# Nanobody mutations against a ferredoxin domain

The target is a (2Fe-2S) ferredoxin domain-containing protein from Bacillota.

Target sequence: MVTVQICVGSSCYLRGAPRIIDKLQELVADHGLSNRLILKGSFCLEQCTKGGVTLFINDDLLTGVRYEDIPELFASKILPAVKDVSG

Starting nanobody, numbered sequentially along the chain: QVQLQESGGGLVQAGGSLRLSCAASAALSSFRYVGWYRQAPGKERAAAAAADKGLGVDAADSVKGRFTISRDNAKNTVYLQMNSLKPEDTAVYYCAAIREDDYERMYWGQGTQVTVSS

This is the structural model for those sequences.
């Protein structure tokens, strides 16, 4: 089970977190990953001040994430993590 | 175009409970996100609890297990139930919301004072 946490702080919402959440939910559904990947909110604290949206993929912190980055991030980071766990 | 009005603040002794209300001028279904923020004297405004339509509810670590966000759609009202209150919870509490059709604007209430005495 892979966990992706998206910052739900007010700054991240104004920087595009809702669009990122929607796109990730779409990709999860399109790839049939509902049983292998959890999307949840998190108060990412002070990392939001560095621009963009803050995410965790399991233990990996990612800052400065934009909506446009999500397709590549999903392919390069999220999908491999799901495949490693489901092994 | 959206008005948020907090109520329910006041003075309460440590260990007590209080429920804050946030009345909205629009249907709660029109909001992507609702949240409660607080600002203690001399500190920056910080999130206490929030609900996102896609991700559900969350609370800050300092209040997890003690504060619960909920809603009554018929009354267009969001609540913050605060239990086991501590003096460090003393702050002005603000309701905030983002609409489904405009993620670039956050609406804020004017705040309600909560004071927890030891």
């Amino acid at each position: 089970m892979v966990t992706v946490q998206i910052c739900v702080g007010s700054s991240c919402y104004l920087r595009g977190a809702p669009r990122i959440i929607d796109k990730l939910q779409e990709l999860v559904a399109d790839h049939g990953l509902s049983n292998r990947l959890i999307l949840k909110g998190s108060f990412c604290l002070e990392q939001c001040t560095k621009g963009g949206v803050t995410l965790f993929i399991n233990d990996d912190l990612l800052t400065g994430v934009r909506y446009e980055d999500i397709p590549e991030l999903f392919a390069s980071k999220i999908l491999p993590a799901v495949k490693d766990v489901s092994g | 175009q959206v008005q948020l009005q907090e109520s329910g603040g006041g003075l309460v002794q440590a260990g007590g409970s209080l429920r804050l209300s946030c009345a909205a001028s629009a249907a709660l279904s029109s909001f992507r996100y609702v949240g409660w923020y607080r600002q203690a004297p001399g500190k920056e405004r910080a999130a206490a609890a929030a609900a996102d339509k896609g991700l559900g509810v969350d609370a800050a670590d300092s209040v997890k297990g003690r504060f619960t966000i909920s809603r009554d759609n018929a009354k267009n009202t969001v609540y913050l139930q605060m239990n086991s209150l501590k003096p460090e919870d003393t702050a002005v509490y603000y309701c905030a919301a983002i609409r489904e059709d405009d993620y670039e604007r956050m609406y804020w209430g004017q705040g309600t004072q909560v004071t927890v005495s030891s």

All structures and effects on binding described here come from computation, not from experiment.

## R32Y, D52L and L55D

The call for R32Y in CDR1, with D52L and L55D in CDR2, is that predicted binding goes down. The mutations remove two charges and introduce one in place of a leucine. Neither design docks convincingly, so contacts cannot explain the decline. The starting nanobody remains the current lead, on which the next variant is built.

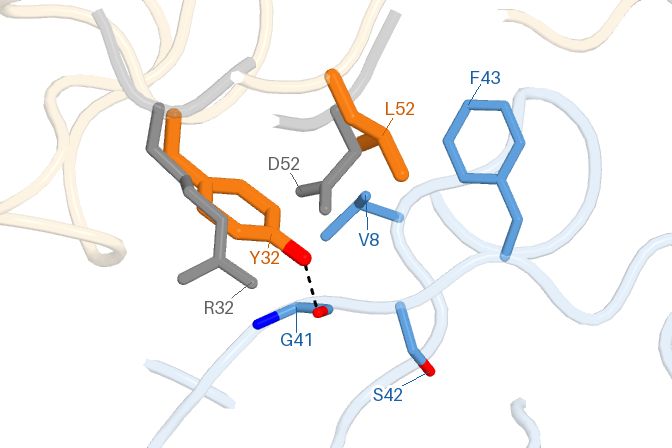
R32Y and D52L near target Val8, Gly41, Ser42 and Phe43, with the earlier binder laid onto the new pose; old side chains are gray, new ones orange and target residues blue. Only one of the repeated predictions is pictured each time, with dashes for its possible hydrogen bonds; only those that persist from model to model count as bonds in the text.

## A50P, D52T and E104T

With A50P and D52T in CDR2 and E104T in CDR3, the nanobody is expected to bind less readily. Two acidic side chains become threonines, and proline restricts the backbone at position 50. Again there is no reliable pose to interpret, and the mutations are dropped.

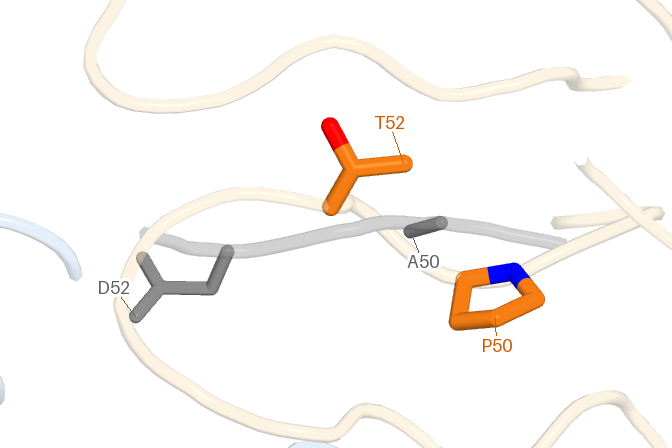
D52T and A50P, with the earlier binder laid onto the new pose and no target residue close enough to draw.

## L55N, Y103V and E104A

According to the prediction, L55N, Y103V and E104A make the nanobody worse at holding the target. CDR2 gains a polar amide, while CDR3 loses an aromatic ring and a negative charge. The binding mode stays unresolved, and the current lead is unchanged.

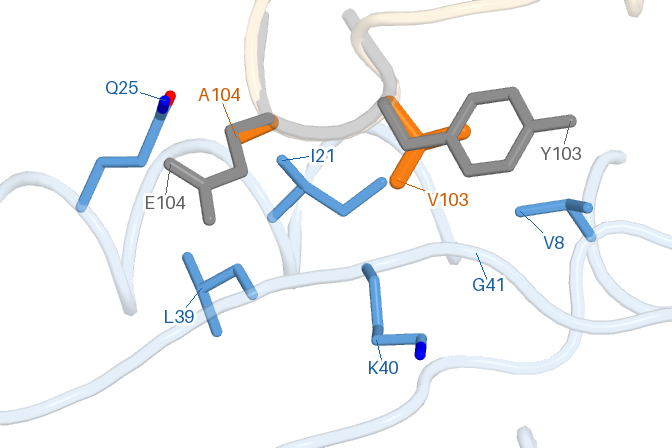
Y103V and E104A with target Val8, Ile21, Gln25 and Leu39 to Gly41, the earlier binder laid onto the new pose.

## D58E

For D58E in CDR2, predicted binding is up. A well-defined pose emerges, in which the nanobody's Glu58 lies against target Gly41 and Phe43. Glutamate carries the same charge as aspartate but is one methylene longer, so added reach or packing surface is a plausible cause. This variant becomes the current lead.

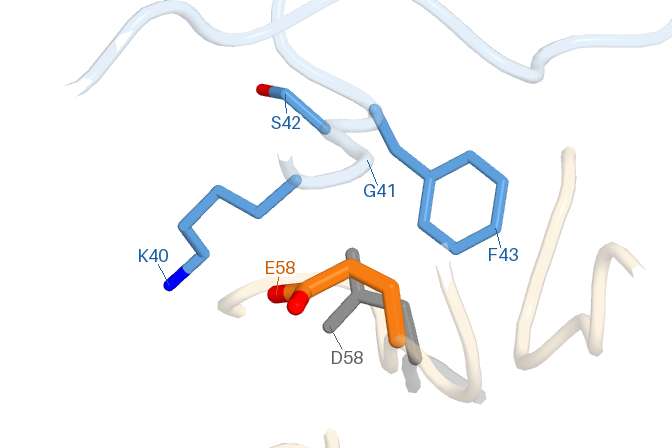
D58E beside target Lys40, Gly41, Ser42 and Phe43.

## L55H

Given L55H, the nanobody is modelled to bind far less readily. In the current lead, Leu55 of CDR2 rests among target Ile6, Ile21, Leu39 and Lys40, a largely nonpolar patch between a helix and the strands. With histidine, the pose becomes uncertain. A flat, polar ring probably suits this patch much less than a branched hydrocarbon does, and Leu55 is retained.

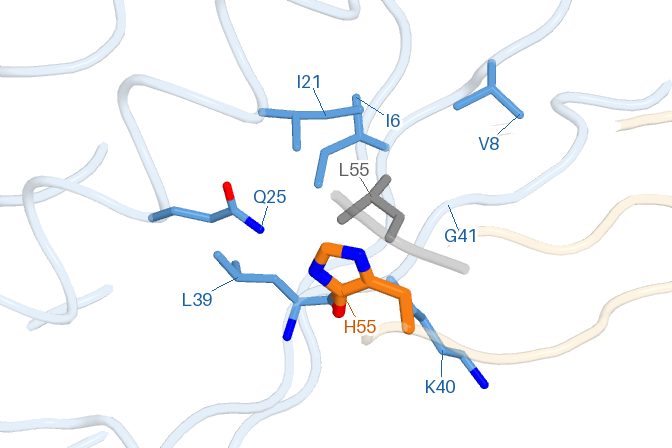
L55H among target Ile6, Val8, Ile21, Gln25, Leu39, Lys40 and Gly41.

## R99L, D101Y and R105T

The prediction for R99L, D101Y and R105T leaves the nanobody about as good at holding the target as before. Of these CDR3 positions, 99 and 101 make no lasting contact before or after mutation, and 105 only grazes target Leu14 as either residue. Their peripheral location probably explains why removing three charges matters so little. None is carried forward here.

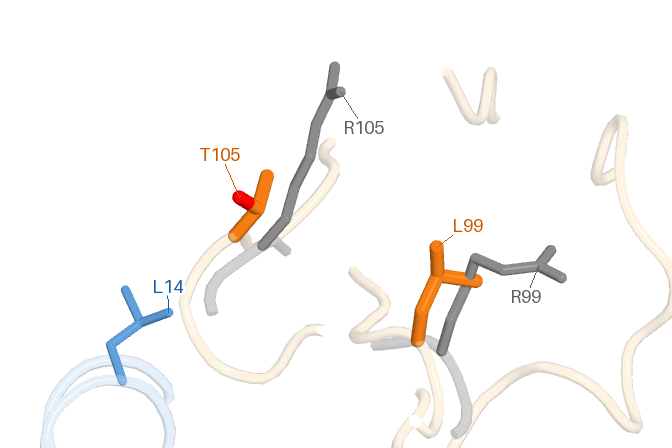
R105T and R99L, shown with target Leu14.

## R32D, A50G and I98K

The call for R32D, A50G and I98K is that predicted binding falls sharply. In the current lead, Arg32 hydrogen-bonds to target Tyr13, packs against Tyr13 and Pro18, and forms a salt bridge with Asp22. The nanobody's Ala50 touches target Phe43, and its Ile98 touches Tyr13.

The variant has no dependable pose and is discarded. Charge repulsion from target Asp22, the lost methyl group at 50 and a new charge at nonpolar position 98 could each contribute.

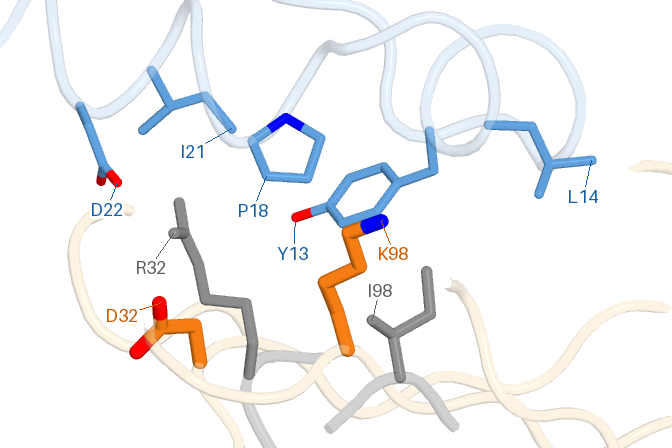
R32D and I98K near target Tyr13, Leu14, Pro18, Ile21 and Asp22.

## Y33R

With Y33R in CDR1, the nanobody is expected to bind less readily. Its Tyr33 hydrogen-bonds to the backbone of target Val8 and packs against Tyr13, whereas the arginine variant finds no clear placement. Arginine can donate hydrogen bonds, but a flexible, charged chain seems a poor substitute for the rigid ring. Tyr33 stays.

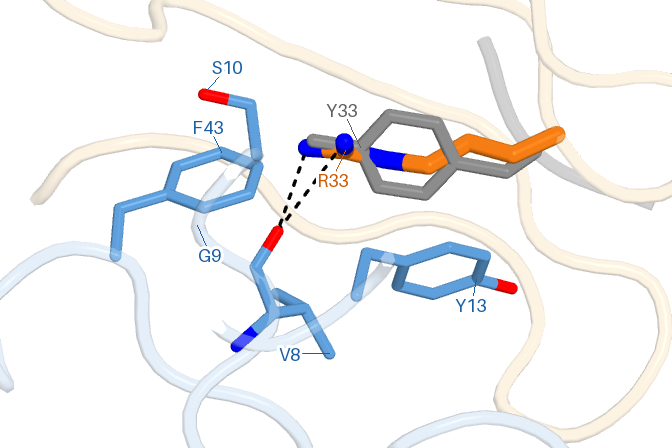
Y33R beside target Val8, Gly9, Ser10, Tyr13 and Phe43.

## R32K, D52Y and R105K

According to the prediction, R32K, D52Y and R105K weaken the nanobody's hold, and the pose is no longer reliable. Lysine keeps the charge of Arg32 but lacks its flat guanidinium group. Tyrosine adds bulk where the nanobody's Asp52 both hydrogen-bonds to and packs against target Tyr13. These changes seem likelier causes than the one at 105, on the fringe by target Leu14, but the effects cannot be separated. The current lead stands.

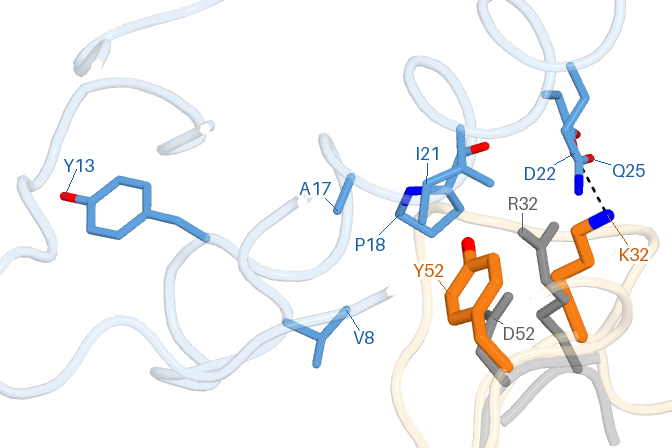
R32K and D52Y with target Val8, Tyr13, Ala17, Pro18, Ile21, Asp22 and Gln25.

## R32Q

For R32Q alone, predicted binding is down. The defined pose, with the nanobody's Arg32 against target Tyr13, Pro18 and Asp22, is lost. Glutamine can form hydrogen bonds, but it is shorter and cannot make a salt bridge. This single mutation suggests that arginine's reach, charge or both matter here, and Arg32 is kept.

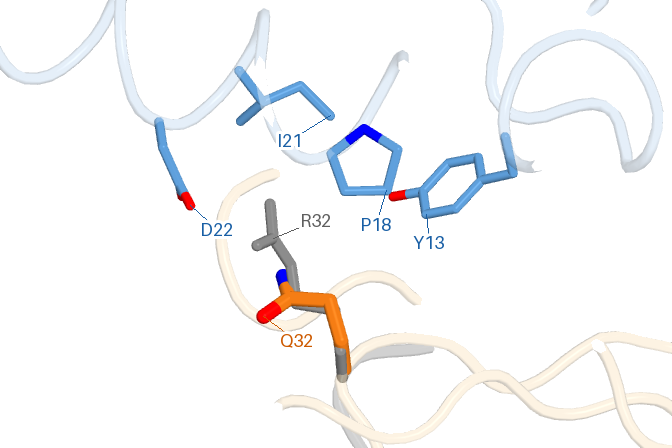
R32Q near target Tyr13, Pro18, Ile21 and Asp22.

## R32M, D52Q and I98R

Carrying R32M, D52Q and I98R, the nanobody is modelled to bind much less readily. All three original residues contact target Tyr13, and the variant does not dock convincingly. Methionine lacks arginine's polar tip, glutamine lengthens and neutralizes position 52, and arginine puts a charge at 98. The combination probably disrupts the fit around Tyr13, and it is set aside.

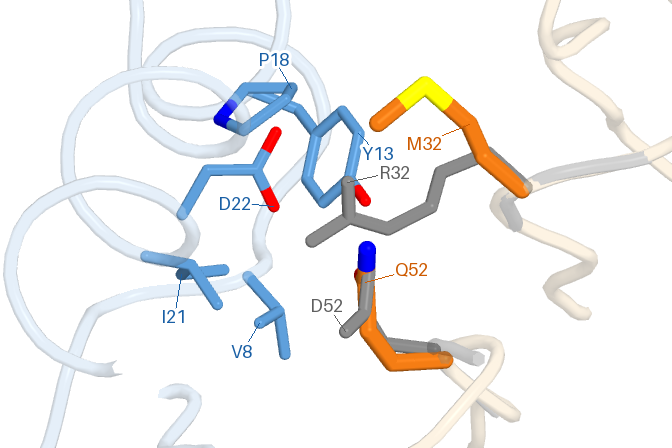
R32M and D52Q with target Val8, Tyr13, Pro18, Ile21 and Asp22, the variant laid onto the earlier design's pose.

## Y33K, D52Y and E58N

The prediction is that Y33K, D52Y and E58N make the nanobody far worse at holding the target. They replace residues at two parts of the interface: Tyr33 and Asp52 meet target Tyr13, while Glu58 meets Gly41 and Phe43. No trustworthy pose remains. Asparagine is as short as the original aspartate at 58 and may likewise lack reach, though its share of the loss is unknown. The current lead is retained.

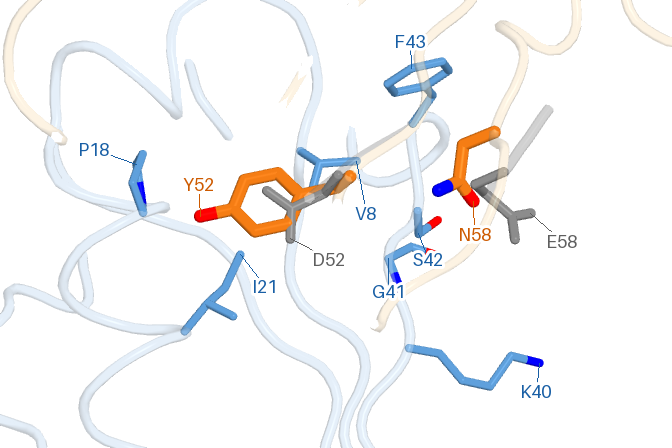
E58N and D52Y with target Val8, Pro18, Ile21 and Lys40 to Phe43.

## R105T

The call for R105T alone is that predicted binding is flat. Arginine and threonine at this CDR3 position both just brush target Leu14, so the long, charged side chain appears to contribute little. The current lead keeps Arg105.

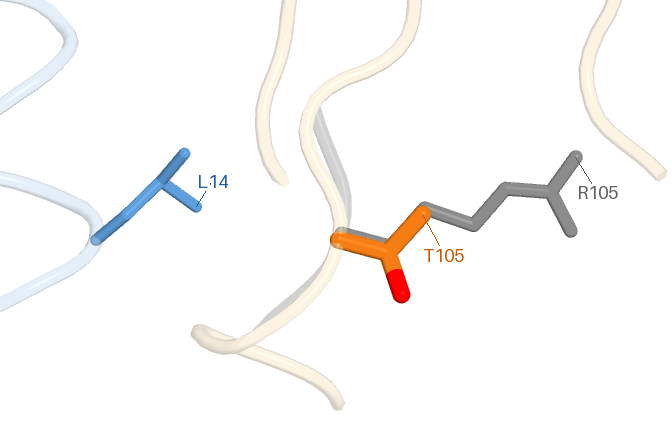
R105T beside target Leu14.

## R32D, A59P and Y103D

With R32D, A59P and Y103D, the nanobody is expected to bind less readily. In the current lead, Arg32 and Tyr103 both pack against target Pro18, and Ala59 lightly touches Phe43. The variant's placement is uncertain. Its two aspartates remove packing surface and add negative charge near the helix bearing target Asp22, a plausible penalty, although the proline may also matter. None is kept.

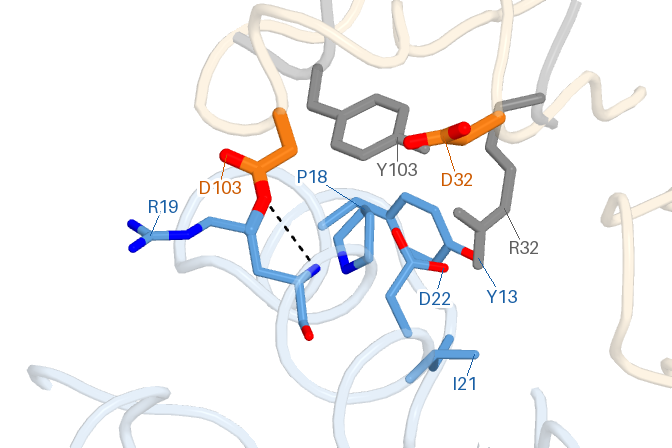
Y103D and R32D near target Tyr13, Pro18, Arg19, Ile21 and Asp22.

## R99L

According to the prediction, R99L leaves the nanobody's hold on the target essentially unchanged. Neither arginine nor leucine at this CDR3 position keeps a contact with the target, which fits its indifference to the swap. The mutation is not adopted.

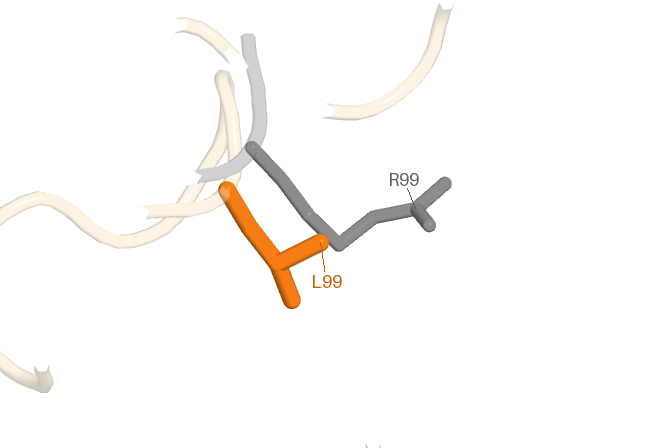
R99L, with no target residue close enough to draw.

## I98V, D101Y and R105T

For I98V, D101Y and R105T in CDR3, predicted binding rises sharply, and this variant becomes the current lead. The local contacts do not explain the gain: Val98 packs against target Tyr13 as isoleucine did, position 101 still has no stable contact, and 105 still skims Leu14. Elsewhere, the nanobody's Glu58 now forms a salt bridge with target Lys40, and its Tyr33 also packs against Val8.

The slightly smaller valine may let the surfaces settle together, since D101Y and R105T had little effect alongside R99L. However, I98V is not tested alone, so the gain belongs to the combination.

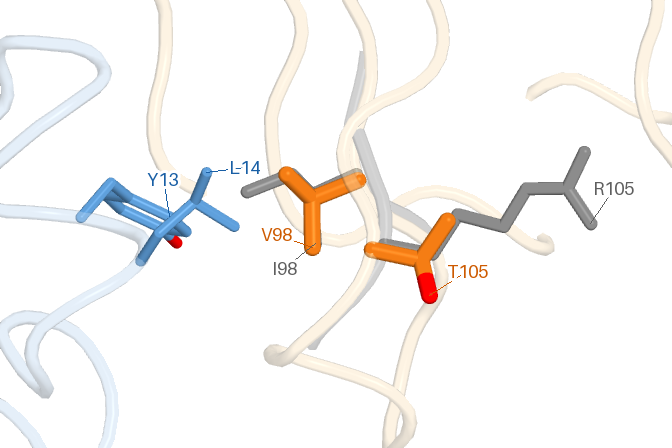
I98V and R105T beside target Tyr13 and Leu14.

## Y33D, E58K and Y103H

Given Y33D, E58K and Y103H, the nanobody is modelled to bind far less readily, and its pose becomes unreliable. Aspartate removes the ring that met target Val8 and Tyr13, and histidine replaces the tyrosine on target Pro18. Lysine at 58 would turn the salt bridge with target Lys40 into a meeting of like charges. Any of these could contribute, and the current lead is unchanged.

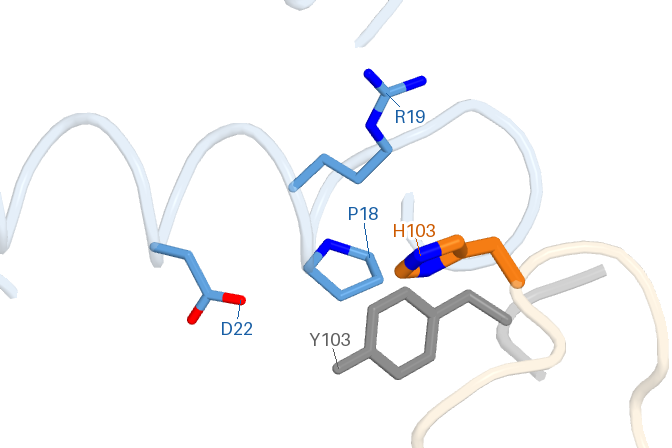
Y103H near target Pro18, Arg19 and Asp22, with the variant laid onto the earlier design's pose.

## Y33T, L55E and A59I

The prediction for Y33T, L55E and A59I is a much weaker hold on the target, in a different pose. The nanobody's Thr33 keeps the hydrogen bond to the target's Val8 backbone and the contact with Tyr13, but packs against Ser10 instead of Val8. Position 59 now grazes target Leu14 rather than Phe43.

Glu55 makes no lasting contact, giving up the leucine's packing with target Ile6, Ile21, Leu39 and Lys40. This fits a nonpolar preference at 55, though the mutations act together. The variant is discarded.

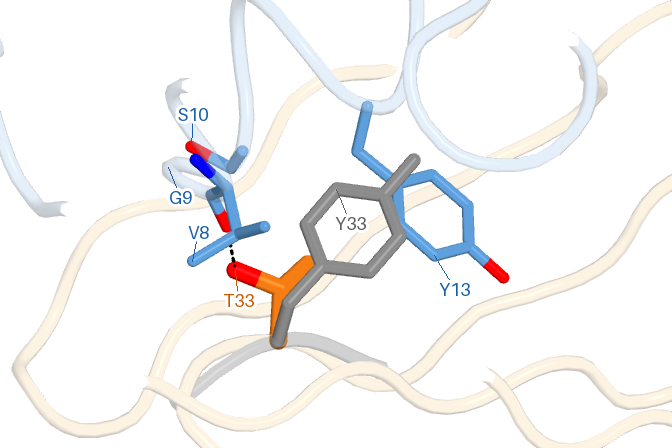
Y33T with target Val8, Gly9, Ser10 and Tyr13, the earlier binder laid onto the new pose.

## The final design and what the target favors

The best design combines D58E, I98V, D101Y and R105T. It has a well-defined modelled interface and is predicted to bind far better than the starting nanobody.

Final sequence: QVQLQESGGGLVQAGGSLRLSCAASAALSSFRYVGWYRQAPGKERAAAAAADKGLGVEAADSVKGRFTISRDNAKNTVYLQMNSLKPEDTAVYYCAAVREYDYETMYWGQGTQVTVSS

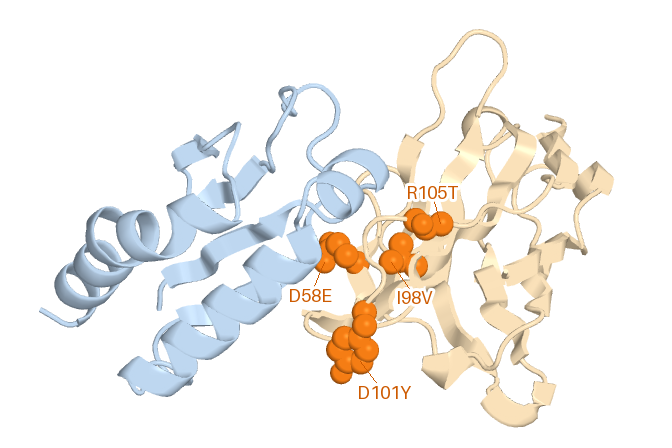
The final complex, with the target pale blue, the nanobody pale orange and side chains that differ from the start shown as orange spheres.

The predictions favor surrounding target Tyr13 with the nanobody's Arg32, Tyr33, Asp52 and Val98. Position 32 suits a long, positive side chain that also reaches target Asp22, and 33 suits an aromatic ring able to hydrogen-bond to the target's Val8 backbone. A short polar residue at 52, a compact nonpolar one at 98 and Tyr103 against target Pro18 complete this side, although these three positions are only varied in combinations.

On the strand side, the predictions favor leucine at 55 for the patch around target Ile6, Ile21 and Leu39, and glutamate at 58 to reach Lys40, Gly41 and Phe43. The nanobody's Ala47 and Ala50 also pack against Phe43. Its Tyr37, Met106 and Trp108 cover target Ser10, and its Gly54 backbone hydrogen-bonds to Gln25, but these contacts are untested. Positions 99, 101 and 105 appear tolerant.

The predictions argue against replacing Arg32 or Tyr33, making position 55 polar, or shortening Glu58. With less certainty, they also disfavor bulk at 52 and positive charge at 58 or 98.